# Side-chain replacements in a minibinder against a WG repeat-containing protein

The target was a WG repeat-containing protein from Flavobacterium.

Target sequence: MRNYLFMLAILGCSFTSYAQNNIEPTAVDLSKKENPAEWILVYAPDGLMGYINREGKEIVPPLFTMIYPFGEYKENWARVEILGDLTGFIDTTGKFVVEPKYEYIEKFGKYREDWALVCIDDQFGFINSQGKEIVPPIYSEIPFINKKE

Starting binder sequence: MSREEKKKALLKALRKAIREGLEIIRENPKITKPIYVEFEGKRYEIEVSPFRDLLRSVLRIMKEVMSQ

Predicted complex (target, then binder):
């Protein structure tokens, strides 16, 4: 008769960790929405503009040659410029709704109510009222005006 | 070439770099692959992600080139 060996694997004990108080950090980002009217304009040493909120948090880094008041084009949009002319928009959270890549952006409604003409390198296109590029700026001639008035 | 013409040509190149960098950030926000711009026979490296580094690189290059 021959015996065969078993291998037994015995798992070690485990310690149960006790409950630990998770103390939340400061309540700086509790569900309160950012209010741009309360933002504080700041300048980098080279004069570039940005925003901090009332708690000192940087909302818009100070890298813009210009930041315009909200409502110029649309209520919740602020026009921003980099390099003196590249134009885009931030929303009320400080995020881009239109990336600052256009050399020129017209007001909405000149051609169609919810379209704004955009330009890169003397080529024209359009963005819509959500900031989406609906006509790429690749046309050397202006798309014709939808004038019915 | 006048200083004004040099600035205009430089801004054109840097605008293209900004638009390229924004495209990279949008598609690959966590990847930091540099892009490059050539101007007057020199090659300049541009950090891309995040947008802060892209714009700082571009502003540094503008200041550097225009001080020559």
């Amino acid at each position: 008769m021959r015996n065969y060996l078993f291998m037994l694997a015995i798992l070690g004990c485990s310690f149960t960790s006790y409950a630990q108080n998770n103390i939340e950090p400061t309540a700086v980002d509790l569900s309160k929405k950012e209010n741009p009217a309360e933002w504080i304009l700041v300048y980098a040493p080279d004069g570039l503009m940005g925003y901090i909120n009332r708690e000192g948090k940087e909302i818009v880094p100070p890298l813009f040659t210009m930041i315009y008041p909200f409502g110029e084009y649309k209520e919740n949009w602020a026009r921003v410029e980099i390099l003196g002319d590249l134009t885009g928009f931030i929303d009320t959270t400080g995020k881009f709704v239109v990336e600052p890549k256009y050399e020129y952006i017209e007001k909405f409604g000149k051609y169609r109510e919810d379209w704004a003409l955009v330009c890169i390198d003397d080529q024209f296109g359009f963005i819509n009222s959500q900031g989406k590029e609906i006509v790429p700026p690749i046309y050397s001639e202006i798309p014709f005006i939808n004038k019915k008035e | 070439m006048s200083r004004e013409e040099k600035k205009k040509a430089l801004l054109k190149a840097l605008r293209k770099a900004i638009r390229e960098g924004l495209e990279i950030i949008r598609e690959n926000p966590k990847i930091t692959k540099p892009i490059y711009v050539e101007f007057e026979g020199k090659r300049y490296e541009i950090e891309v992600s995040p947008f802060r580094d892209l714009l700082r690189s571009v502003l540094r290059i503008m200041k550097e080139v225009m001080s020559q």

All structures and outcomes here were computed rather than measured, so real binding may differ.

## 1. L22V+F51N

Introducing L22V+F51N gave a large decline in predicted binding against the starting design, the first reference. Binder L22, on helix 1, had rested against target E99 and P100, and binder F51, on helix 2, against target F96 and P100. The candidate could not be placed reliably. Trading an aromatic ring for a small polar amide may have removed an anchor, though neither replacement was tested alone.

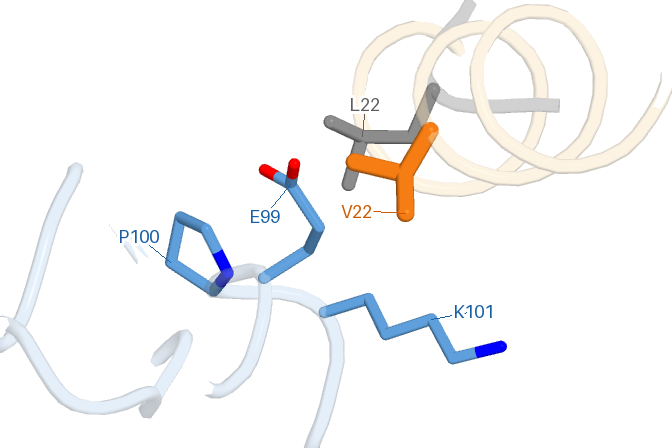
L22V beside target E99, P100 and K101, with the old side chain gray, the new one orange and target residues blue. Dashes in these pictures mark polar contacts in a single prediction; the text goes by what most predictions agree on, which may be fewer bonds.

## 2. S2T+L59I+M62Y

The S2T+L59I+M62Y candidate versus the reference: the candidate was predicted to bind far more weakly. Binder position 2 stayed off the interface. I59 kept target L48 and added L83, which Y62 also met more fully than M62 had. However, binder I18 left target I82, and binder R19 lost its hydrogen bond to the target K101 backbone and its salt bridge to E103. Those helix 1 losses may have outweighed the gains.

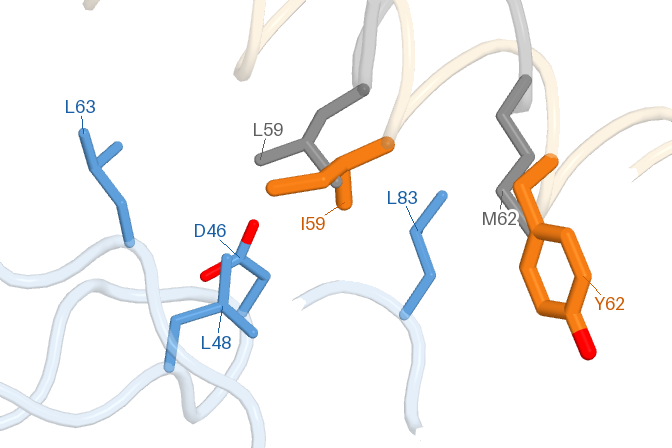
L59I+M62Y with target D46, L48, L63 and L83.

## 3. L59I

In the model, L59I alone appeared to leave the binder worse at binding the target. Isoleucine kept target L48 and added L63, but binder I18 and R19 suffered the same losses as in candidate 2. Isoleucine branches closer to the backbone than leucine, which may have altered how the helices sat.

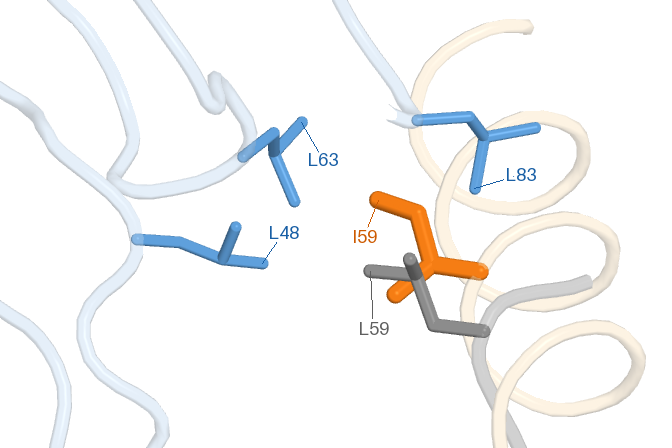
L59I with target L48, L63 and L83.

## 4. F51M+M62F

Carrying F51M+M62F, the binder was expected to be much weaker than the reference. Binder M51 retained target F96 but exchanged P100 for E99, while F62 found no steady partner. Binder I18 again left target I82, and R19 lost its backbone hydrogen bond. A flexible methionine may fit between the target's rings less well than phenylalanine, although its effect was not isolated.

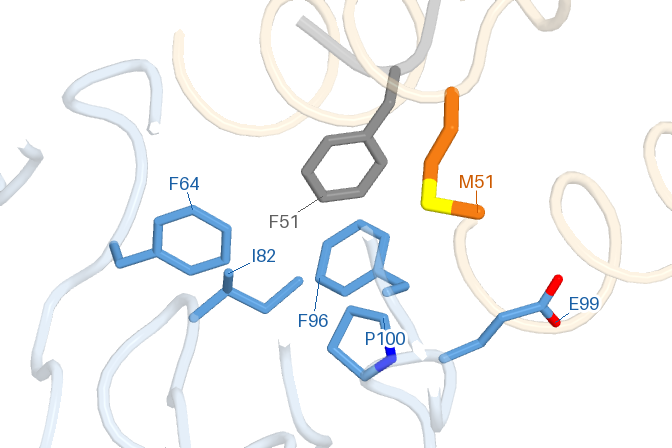
F51M among target F64, I82, F96, E99 and P100.

## 5. F51Y+L55Q+V58A

Introducing F51Y+L55Q+V58A brought a steep drop in computed binding. These binder positions had formed a nonpolar face on helix 2, with F51 against target F96 and P100, L55 against L63 and I82, and V58 against L83. No dependable bound arrangement emerged. Polar groups are costly to bury, and adding them while shortening V58 plausibly spoiled that face.

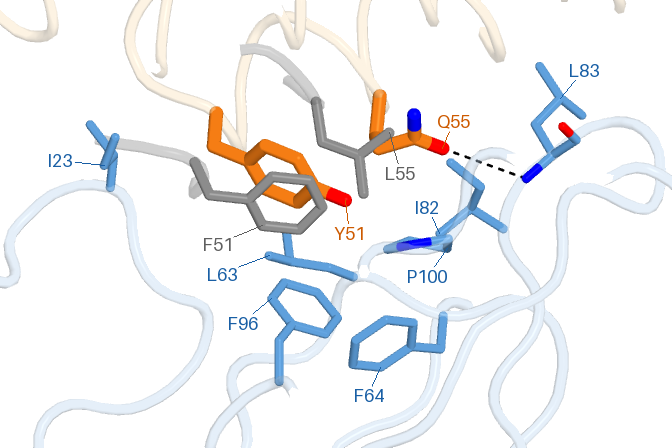
F51Y+L55Q with target I23, L63, F64, I82, L83, F96 and P100.

## 6. L22E+R52K+R56A

The L22E+R52K+R56A candidate versus the reference: they were predicted to bind about equally. Binder E22 formed a salt bridge with target K101 but sat near the like charge of E99. Binder K52 lacked arginine's bridge to target E58, and A56 gave up only a glancing contact with L63. Gains and losses may have cancelled, and the starting design remained the reference.

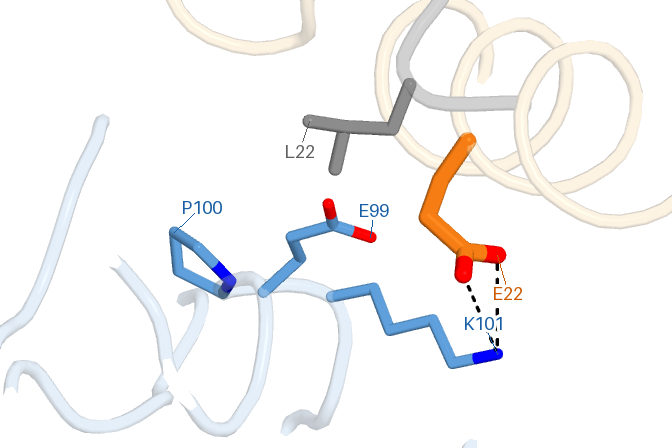
L22E beside target E99, P100 and K101.

## 7. R52I+L55F

In the model, R52I+L55F appeared to leave the binder far worse at binding. Binder R52 had paired with target E58 and leaned on L63, while L55 had covered target L63 and I82. The candidate's placement was too uncertain to read. Isoleucine cannot form a salt bridge and a rigid ring may have crowded position 55, so either could have contributed.

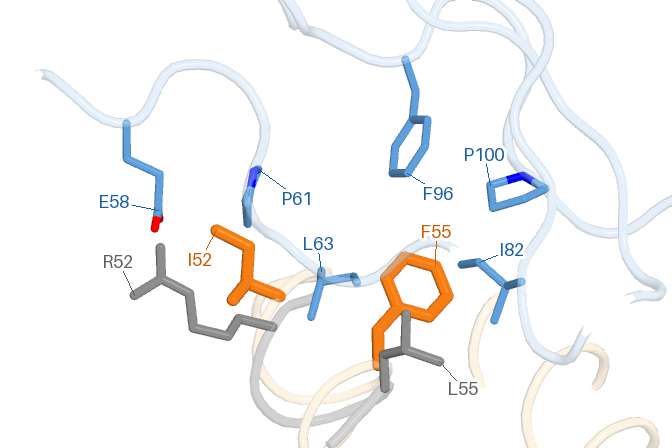
R52I+L55F with target E58, P61, L63, I82, F96 and P100.

## 8. K30N

Carrying K30N, the binder was predicted to be stronger than the reference. This loop position had made no steady contact, and asparagine only grazed target N22. Nearby, however, binder I25 settled against target N22 and I23, and the binder P29 backbone hydrogen-bonded to N22, although R52 lost target E58. The benefit therefore seemed indirect. This candidate became the reference.

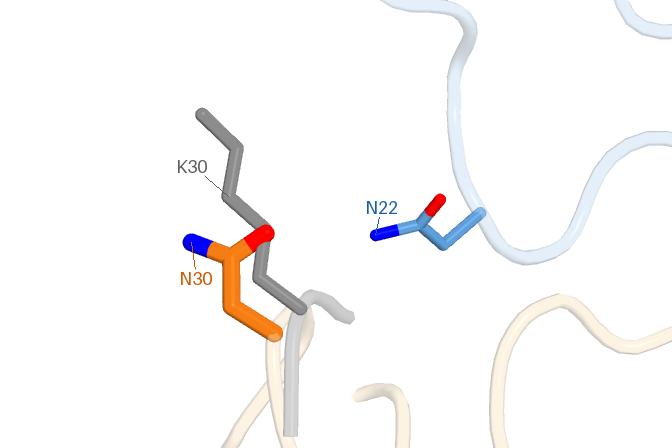
K30N near target N22.

## 9. L59I

Introducing L59I into the new reference produced a decline in predicted binding. Both side chains contacted target L48 and L63, but the binder shifted. Its I18 left target I82 and its R19 left K101 and D121, while its R15 gained a salt bridge to E103. A conservative replacement thus seemed to disturb the other helix.

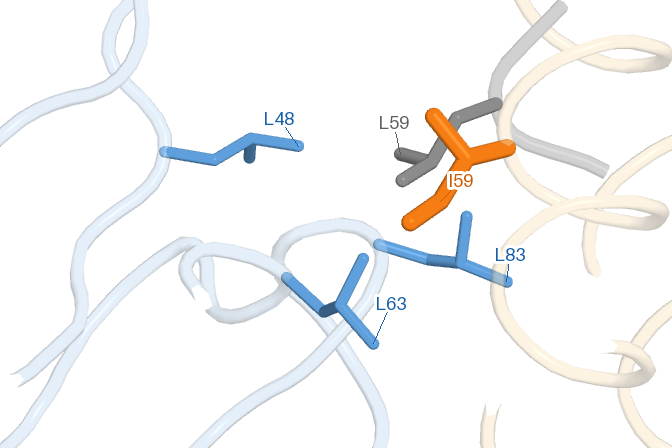
L59I beside target L48, L63 and L83.

## 10. I25L

The I25L candidate versus the reference: the candidate was modelled as the weaker binder. On helix 1, leucine lost isoleucine's contacts with target N22 and I23. The backbone hydrogen bonds from binder P29 and F51 to target N22 also disappeared, although R52 regained E58. Isoleucine's shape may have helped hold this stretch of the target against the binder.

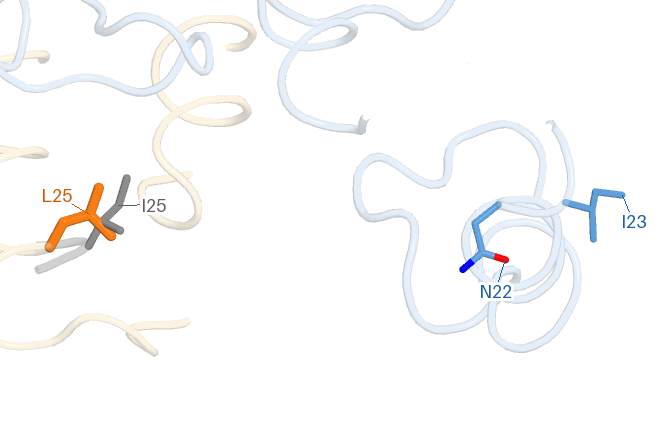
I25L near target N22 and I23.

## 11. E40Q+L59I

In the model, E40Q+L59I appeared to make the binder worse at binding. Binder loop position 40 had no steady partner before or after. I59 added target I82 and L83 to L48 and L63, but the binder moved, separating its I18 from target I82 and its I25 from N22 and I23. Richer local packing apparently failed to repay the losses elsewhere.

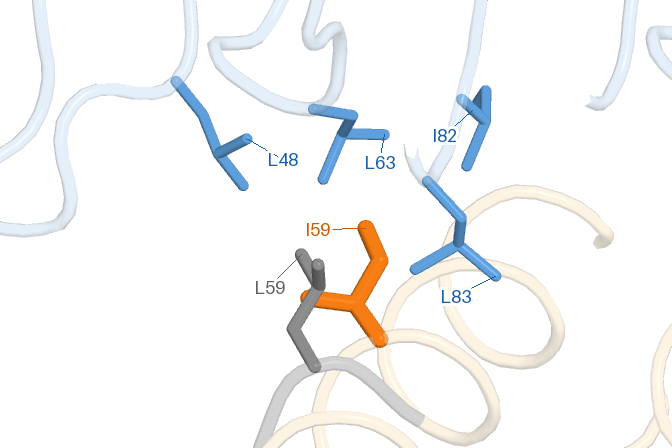
L59I among target L48, L63, I82 and L83.

## 12. L11K+L55M+L59I

Carrying L11K+L55M+L59I, the binder was expected to bind more tightly than the reference. On helix 1, L11 had merely brushed target L83, whereas K11 lay against it and hydrogen-bonded to its backbone. Binder M55 kept target L63 and I82, and I59 kept only L48. Binder I18, L22 and F51 gained target L83, P100 and L63 respectively, while I25 let go of N22 and I23.

Since L59I alone had been unfavorable, its companions probably compensated, perhaps through methionine's flexibility or lysine's hydrogen bond. All three replacements passed into the new reference.

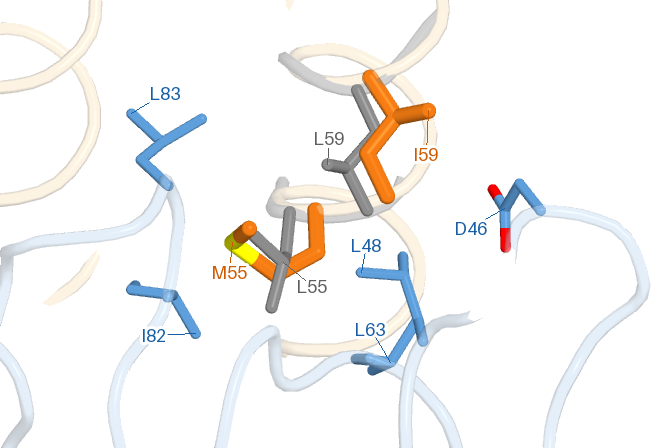
L55M+L59I with target D46, L48, L63, I82 and L83.

## 13. K11F

Introducing K11F gave no clear shift in predicted binding. Phenylalanine could not make the hydrogen bond to target L83 and only skimmed that residue, while binder F51 lost target P100. The lysine's bond therefore looked dispensable, making it a doubtful sole explanation for candidate 12. The reference kept K11.

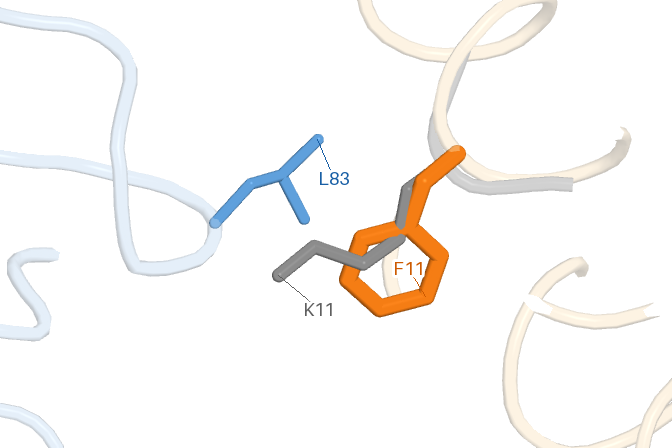
K11F beside target L83.

## 14. R15L+R52W+V58W

The R15L+R52W+V58W candidate versus the reference: the candidate was computed to bind much more weakly. Binder R15 had formed salt bridges with target D85 and E103, R52 had paired with E58, and V58 had rested on L83. No trustworthy complex was obtained. Lost charge pairing, crowding by the bulky tryptophans, or both may have been responsible.

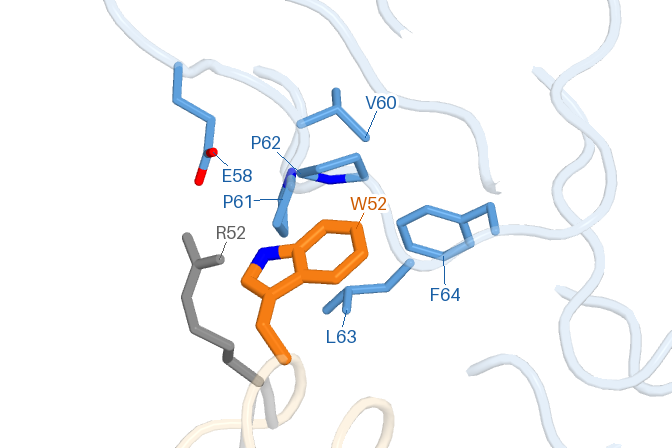
R52W, with the candidate laid onto the earlier design's pose, near target E58, V60, P61, P62, L63 and F64.

## 15. V58I

In the model, V58I appeared to leave the binder no better or worse at binding. Both side chains met target L83, and elsewhere binder R26 reached target E99. This helix 2 site seemed to have room for an extra carbon without rewarding it, and V58 stayed.

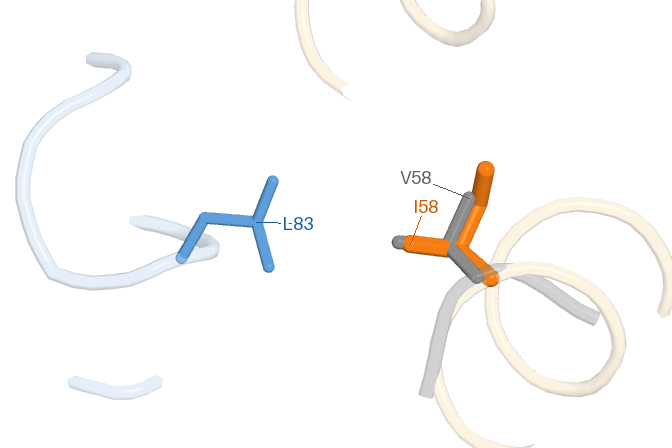
V58I beside target L83.

## 16. R15F+P50G

Carrying R15F+P50G, the binder was predicted to be stronger than the reference. Binder F15 gave up the salt bridges to target D85 and E103 and lay across L83, D85 and L86. Loop position 50 made no steady contact either way. Binder M55 gained target L83 and R26 gained E99, while F51 lost I82.

Exposed salt bridges often contribute little, so covering the target's leucines with a ring may have been the better trade. Glycine may also have loosened the approach to helix 2, and the two effects were not separated. Both replacements were kept.

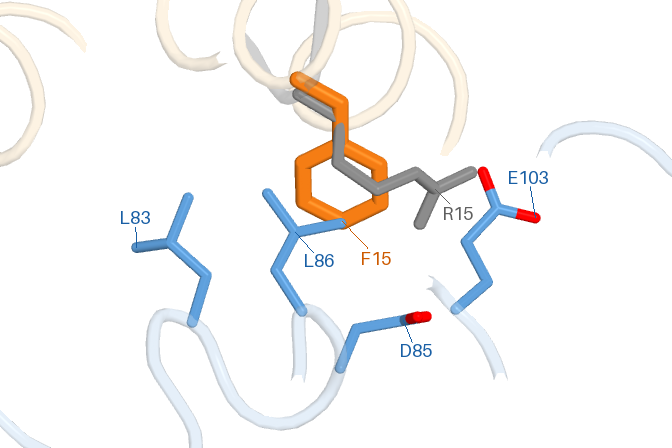
R15F with target L83, D85, L86 and E103.

## What the predictions favored

Candidate 16 was the best design overall. It carried L11K+R15F+K30N+P50G+L55M+L59I and was predicted to bind far better than the start, with a confidently modelled interface.

Final binder sequence: MSREEKKKALKKALFKAIREGLEIIRENPNITKPIYVEFEGKRYEIEVSGFRDLMRSVIRIMKEVMSQ

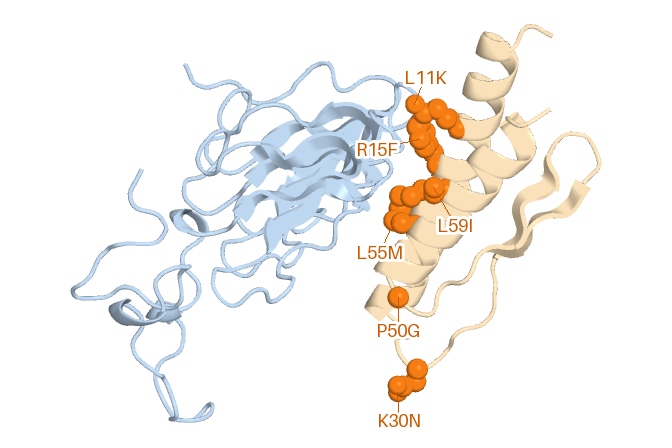
The whole final complex, with the target pale blue, the binder pale orange and side chains that differ from the start as orange spheres.

The predictions favored nonpolar cover for target I82, L83 and L86. Binder F15 and I18 supplied it from helix 1, and M55, V58 and M62 from helix 2. Leucine or methionine suited position 55, and valine or isoleucine suited 58. Alongside them, binder F51 set its ring against target L63, F64, F96 and P100. Every candidate that replaced it fared far worse, though always with other changes present.

Around this core, the favored design matched target acids with arginines: binder R19 with E103, R26 with E99 and R52 with E58. R19 also held the target K101 backbone. Binder position 11 accepted lysine or phenylalanine, and position 22 tolerated glutamate in one combination. Asparagine at loop position 30 helped when introduced, although the accompanying contacts with target N22 did not persist.

The predictions argued against L59I on its own, against I25L while that residue contacted the target, and against combinations that put polar groups at 51 and 55 or new aromatic bulk along helix 2. Extra local contact was repeatedly a poor bargain when it drew binder I18 away from target I82.